# Designing a minibinder against a Bradyrhizobium DUF982 protein

An arginine projects from a helix of the target, a DUF982 domain-containing protein from Bradyrhizobium, and forms a positively charged patch with a second arginine on a nearby loop. Hydrophobic side chains lie alongside. The variants below belong to a 90-residue minibinder directed at this site. All structures and binding outcomes here are computed predictions, not measurements.

Target sequence: MIGEHFDTRTRINMELALDRICRNRPDGESHDFRRAIAENIIRCALTGRTRLGQLVDAGERAVVQMRTERKSA

Starting binder: MSKKTIKAFREFLKGNKKKFERELGMNFEEMLEKYGEKKGVRRLIEVIASEYLKIKRNGKSGNYSESKRIEDKKELMDSFEDLIEAVKLL

Predicted structure:
């Protein structure tokens, strides 16, 4: 649960980053997609990179990575 | 958003107005009108106002160390930078 590991500003930034990634995409309301992006945003925040731009970047990189991995499945 | 929160944010903004307006291309009243109902923006304004008021209250107490004060002011400015970025992105 992200509330136990992160201060209020960080939690706000993570929610904003997730919403930013998901709102502009046709598959953005998929629970599996949102969860995968959230996991990557959480991973970024755990490394100490908690500024909004860093978290958005992590989410965007995750989208690119999932597209690359799709051809393997 | 409470009148207390808005008042505190305006007080904080007195020393940061030029940066705010340069980065966003609008003043605070315009930003509130356009984005004040956005949940993330509202929450960041609330965080900034709360952090500002905390620094003011602690400064009156007499047991507020200089190193903690510097740390708290840095967190406040980081929150301000995040608000600016949120408005630019959302």
């Amino acid at each position: 649960m992200i509330g136990e590991h992160f201060d209020t500003r960080t939690r706000i930034n993570m929610e904003l980053a997730l919403d930013r990634i998901c709102r502009n995409r046709p598959d953005g309301e998929s629970h599996d997609f949102r969860r995968a992006i959230a996991e990557n945003i959480i991973r970024c925040a755990l490394t100490g990179r908690t500024r909004l731009g860093q978290l958005v970047d992590a989410g965007e990189r995750a989208v690119v990575q999932m597209r690359t991995e799709r051809k393997s499945a | 958003m409470s009148k207390k929160t808005i008042k505190a944010f305006r007080e904080f903004l007195k020393g940061n107005k030029k940066k705010f307006e340069r980065e966003l291309g609008m003043n605070f009243e315009e930003m509130l009108e356009k984005y004040g109902e956005k949940k993330g923006v509202r929450r960041l304004i609330e965080v900034i106002a709360s952090e500002y008021l905390k620094i003011k209250r602690n400064g009156k107490s007499g047991n507020y160390s200089e190193s903690k004060r510097i740390e708290d002011k840095k967190e406040l400015m980081d929150s301000f930078e995040d608000l600016i970025e949120a408005v630019k992105l959302l």

Each variant is made from the reference, the best design so far, and compared with it. Substitutions are always in the binder.

## 1. E29→D

Binder E29, in helix 2, has no steady target contact. Does the E29→D variant outperform the reference at binding?

Prediction: No, it underperforms badly, with no reliable bound pose. Aspartate keeps the charge on a shorter side chain, and the contacts do not explain the loss.

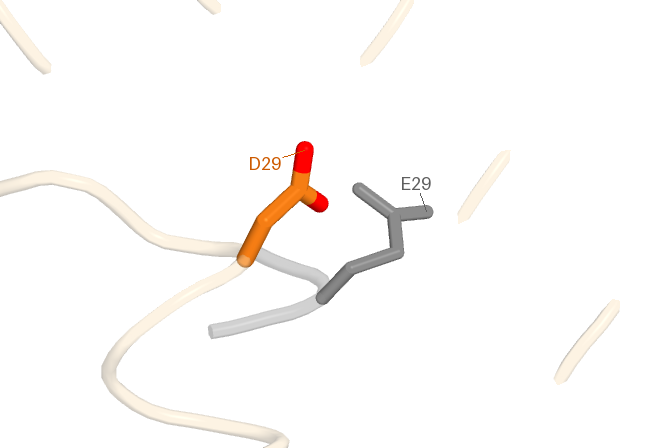
E29→D laid onto the earlier pose, with the old side chain gray and the new one orange; target residues, blue when drawn, are too distant here. In every panel, a dashed line is a polar contact in that particular model; the text goes by what most predictions agree on, which may be fewer bonds.

## 2. D82→N

Binder D82, in helix 4, forms salt bridges with target R9 and R51, rests against R51 and hydrogen-bonds to N13. Does D82→N leave binding intact?

Prediction: No, it impairs binding, and the binder's placement becomes uncertain. Asparagine is similar in size but neutral, so the arginines probably need a negative charge here.

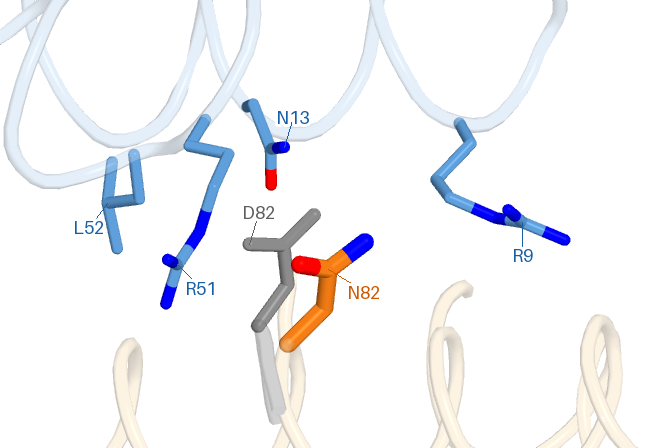
D82→N with target R9, N13, R51 and L52.

## 3. R69→L

Binder R69, in helix 4, makes no lasting contact with the target. Is R69→L an upgrade?

Prediction: Yes, a large upgrade, and it becomes the reference. L69 makes no lasting contact either, so the effect may be indirect, through the binder's own packing or charge.

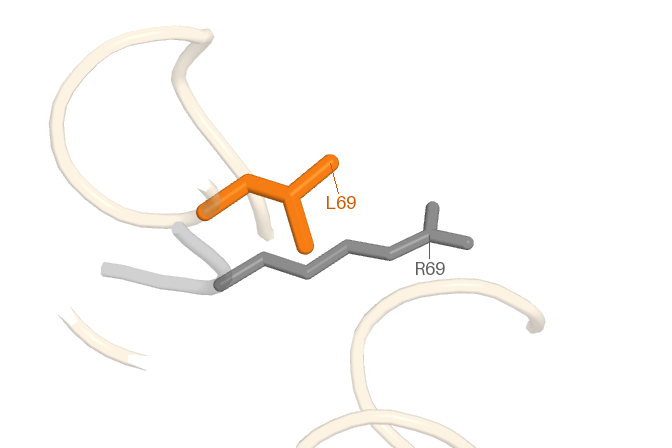
R69→L, with no target residue close enough to draw.

## 4. S67→E

Binder S67, also in helix 4, does not steadily engage the target. Does the S67→E variant outperform the reference?

Prediction: No, it falls far short and has no dependable pose. The contacts offer no reason why a longer, charged side chain costs so much here.

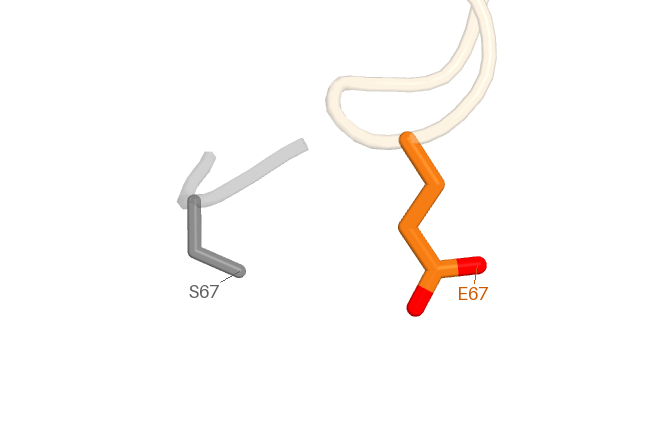
S67→E laid onto the earlier pose, with no target residue nearby.

## 5. E85→L

Binder E85, in helix 4, lies against target L52. Does E85→L leave binding intact?

Prediction: Yes, and it improves it, so L85 joins L69 in the reference. L85 still meets target L52, and binder D82 now touches L52 too. A nonpolar side chain probably suits this leucine better than a carboxylate, which is costly to shield from water.

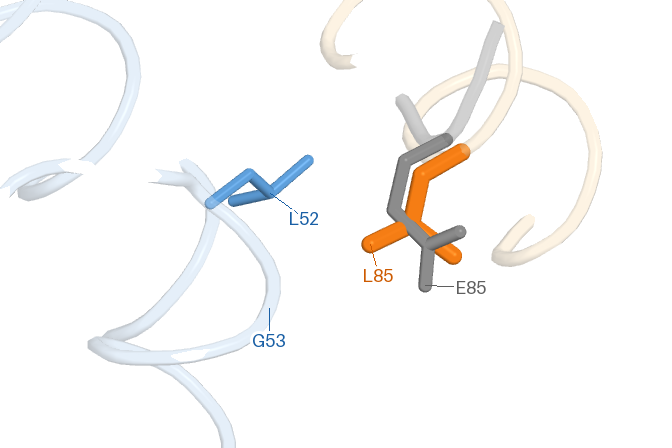
E85→L with target L52 and G53.

## 6. E29→D

In the reference carrying L69 and L85, binder E29 still lacks a steady target partner. Is E29→D an upgrade here?

Prediction: No, a steep downgrade. Again no reliable pose emerges, and no lost contact accounts for it.

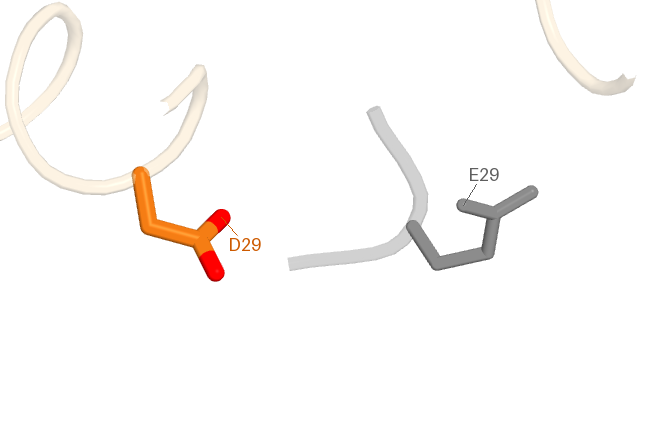
E29→D laid onto the earlier pose, with no target residue in range.

## 7. L89→Y

Binder L89, near the end of helix 4, nestles against target R20 and L52, and its backbone hydrogen-bonds to R20 and R23. Does the L89→Y variant outperform the reference?

Prediction: No, it underperforms by a wide margin and cannot be placed with confidence. Tyrosine's rigid ring may be too bulky for the space leucine fills.

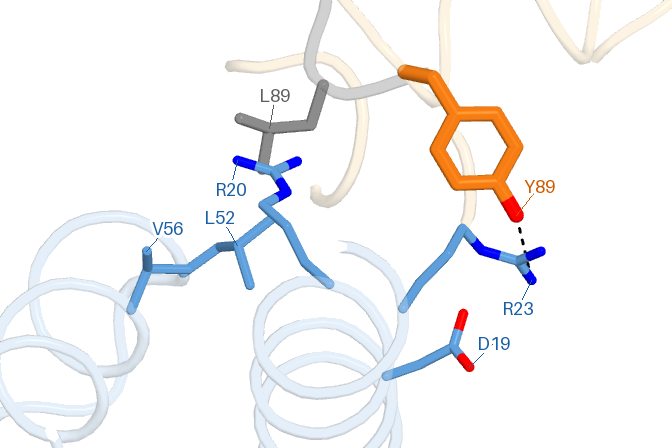
L89→Y with target D19, R20, R23, L52 and V56.

## 8. G40→K + V47→A

In binder helix 3, G40 grazes target I12 and L16, while V47 brushes target T8, R9 and I12. Does G40→K + V47→A leave binding intact?

Prediction: No, it severely impairs binding and leaves the pose unresolved. Lysine may crowd the target helix, or alanine may leave a gap; their effects cannot be separated.

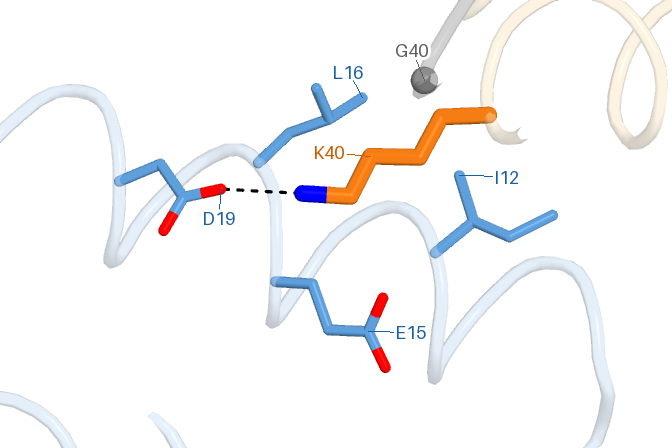
G40→K with target I12, E15, L16 and D19.

## 9. S67→E + L69→R

Neither binder S67 nor L69 holds a steady target contact. Is S67→E + L69→R, which restores the starting arginine, an upgrade?

Prediction: Yes, an upgrade, and the reference now carries E67, R69 and L85. Neither new residue engages the target steadily. E67 fared badly alongside L69 and E85, so its effect seems to depend on context, perhaps on local charge balance. Neither substitution can be credited alone.

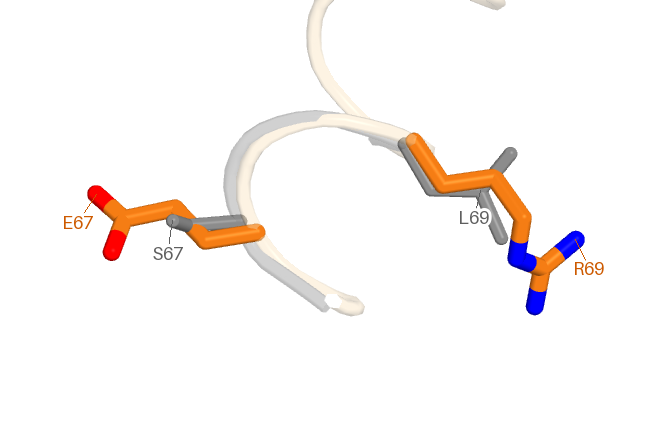
S67→E + L69→R, with no target residue close enough to draw.

## 10. E71→A

Binder E71, in helix 4, has no regular partner on the target. Does the E71→A variant outperform the reference?

Prediction: No, they perform alike, and E71 stays. A71 has no regular partner either, suggesting that this side chain contributes little.

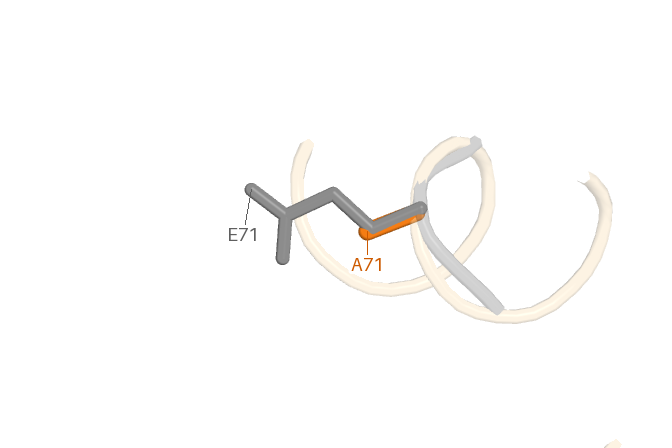
E71→A, with no target residue nearby.

## 11. R43→K + L44→Y

Binder R43 and L44, in helix 3, both press against target I12, and R43 forms a salt bridge with target E15. Does R43→K + L44→Y leave binding intact?

Prediction: No, it greatly impairs binding, with no trustworthy pose. Lysine keeps the charge but may lack arginine's reach, and tyrosine may fit poorly against I12. Either or both could be responsible.

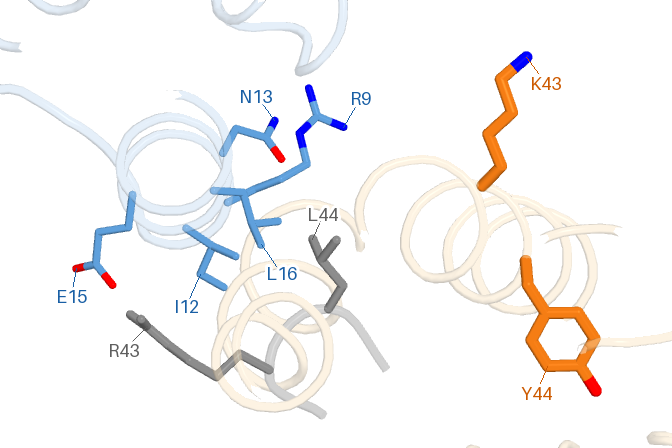
R43→K + L44→Y laid onto the earlier pose, with target R9, I12, N13, E15 and L16.

## 12. E29→D

With E67, R69 and L85 in place, binder E29 remains without steady target contact. Is E29→D an upgrade in this setting?

Prediction: No, more of a sidegrade, and E29 stays. D29 gains no steady contact. The same substitution was very costly earlier, so its effect appears to depend on the rest of the binder.

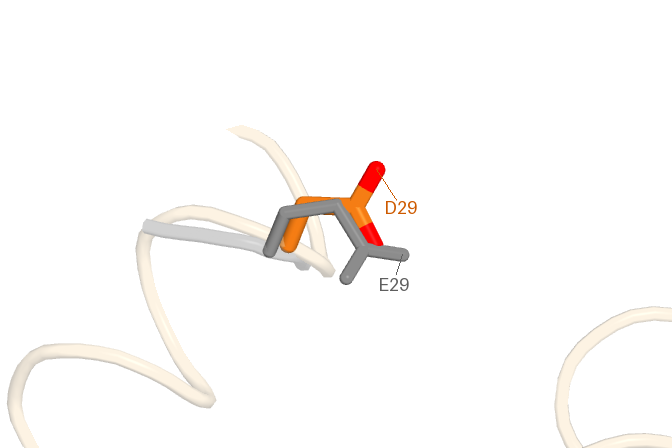
E29→D, with no target residue in range.

## 13. D82→T

Binder D82 bridges target R9 and R51, hydrogen-bonds to N13 and the L52 backbone, and sits against R51 and L52. Does the D82→T variant outperform the reference?

Prediction: No, it underperforms heavily, and its placement is uncertain. Neutral, branched threonine cannot form the salt bridges, which probably anchor this network.

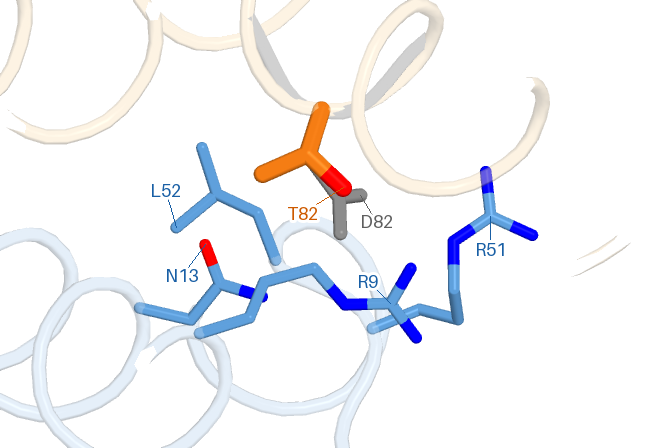
D82→T laid onto the earlier pose, with target R9, N13, R51 and L52.

## 14. E75→P

Binder E75, in helix 4, holds target R9 through a salt bridge and a backbone hydrogen bond. Does E75→P leave binding intact?

Prediction: No, it sharply impairs binding. The binder adopts a different pose, in which P75 has no steady target contact. Proline removes the charge and probably distorts the helix as well.

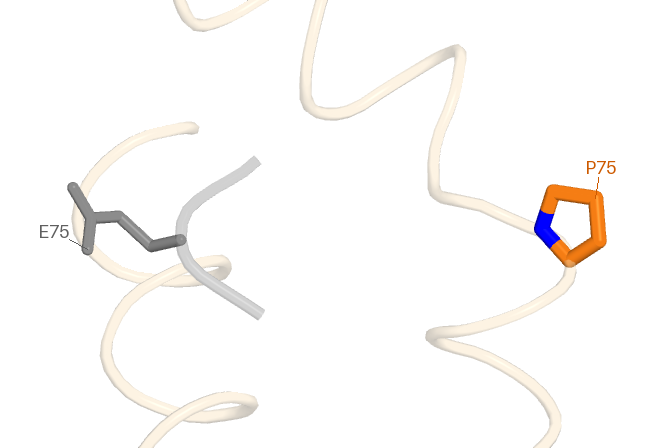
E75→P with the old binder laid onto the new pose and no target residue close enough to draw.

## 15. D82→E

Binder D82 pairs with target R9 and R51 and also contacts N13 and L52. Is D82→E an upgrade?

Prediction: No, a major downgrade, without a reliable pose. Glutamate keeps the charge but adds a methylene group. Taken with asparagine and threonine, it suggests that this position needs both negative charge and aspartate's short reach.

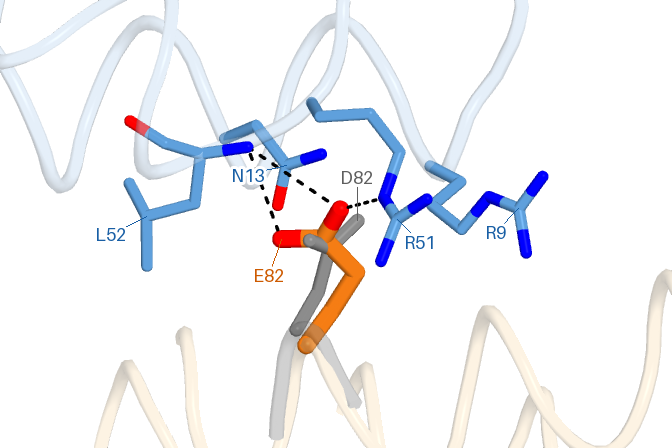
D82→E with target R9, N13, R51 and L52.

## 16. R43→Y + L89→V

Binder R43 touches target I12 and pairs with E15, while binder L89 meets target R20 through packing and a backbone hydrogen bond. Does the R43→Y + L89→V variant outperform the reference?

Prediction: No, it trails far behind, with no clear pose. Tyrosine cannot form the salt bridge, and valine is shorter and less suited to a helix. Either could explain the loss.

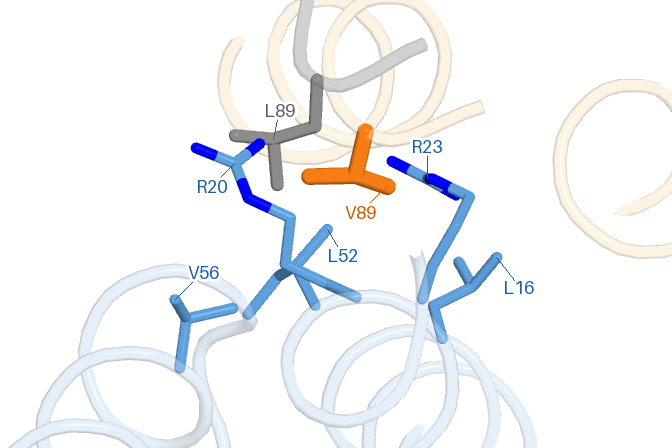
L89→V with target L16, R20, R23, L52 and V56.

## 17. R43→H + L85→Y

Binder R43 contacts target I12 and E15, and binder L85 leans on target L52. Does R43→H + L85→Y leave binding intact?

Prediction: No, it strongly impairs binding. H43 still touches I12 but lacks the E15 salt bridge, while Y85 lies against target L52 and G53. The missing bridge is a plausible cause, though tyrosine's bulk may contribute.

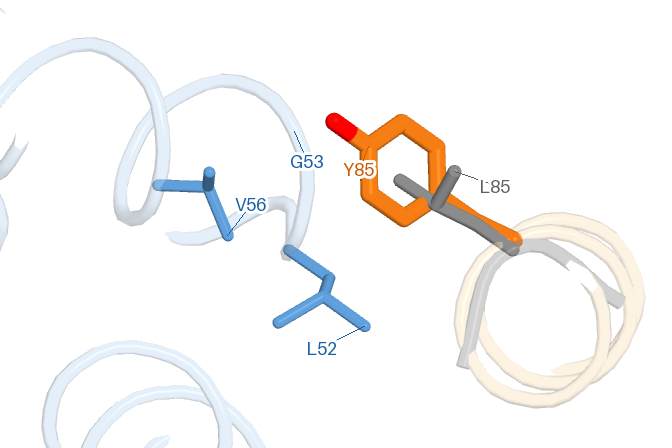
L85→Y with target L52, G53 and V56.

## What does this target want from a binder?

The best design overall is variant 9. It differs from the start by S67→E + E85→L and is predicted to bind far better.

Final binder: MSKKTIKAFREFLKGNKKKFERELGMNFEEMLEKYGEKKGVRRLIEVIASEYLKIKRNGKSGNYSEEKRIEDKKELMDSFEDLILAVKLL

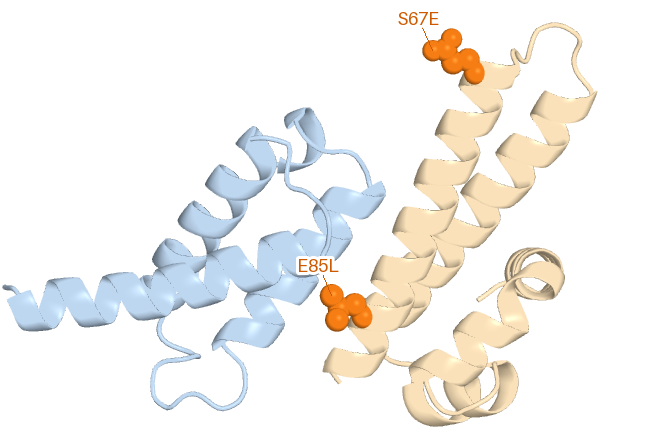
The final complex, with the target pale blue, the binder pale orange and the side chains changed by S67→E + E85→L as orange spheres.

The predictions favor an acidic face on binder helix 4, opposite target R9 and R51. At its center, D82 bridges both arginines and hydrogen-bonds to target N13 and the L52 backbone. Binder E75 and S79 also engage R9, while binder D78 and E81 pair with R51.

Around this charged core, they favor leucine at binder positions 85, 89 and 44, against target L52, R20 and I12 respectively, and arginine at 43 to cover target I12 and reach E15. The evidence for positions 43 and 44, as for keeping G40 and V47, comes only from paired substitutions.

The predictions argue against changing the charge or length of binder D82, placing proline at 75 or putting tyrosine at 89. Every pair that brought an aromatic ring into the interface also fared poorly. Binder positions 29, 67 and 69 can shift predicted binding greatly without steady target contact, so substitutions there are best reassessed whenever the surrounding sequence changes.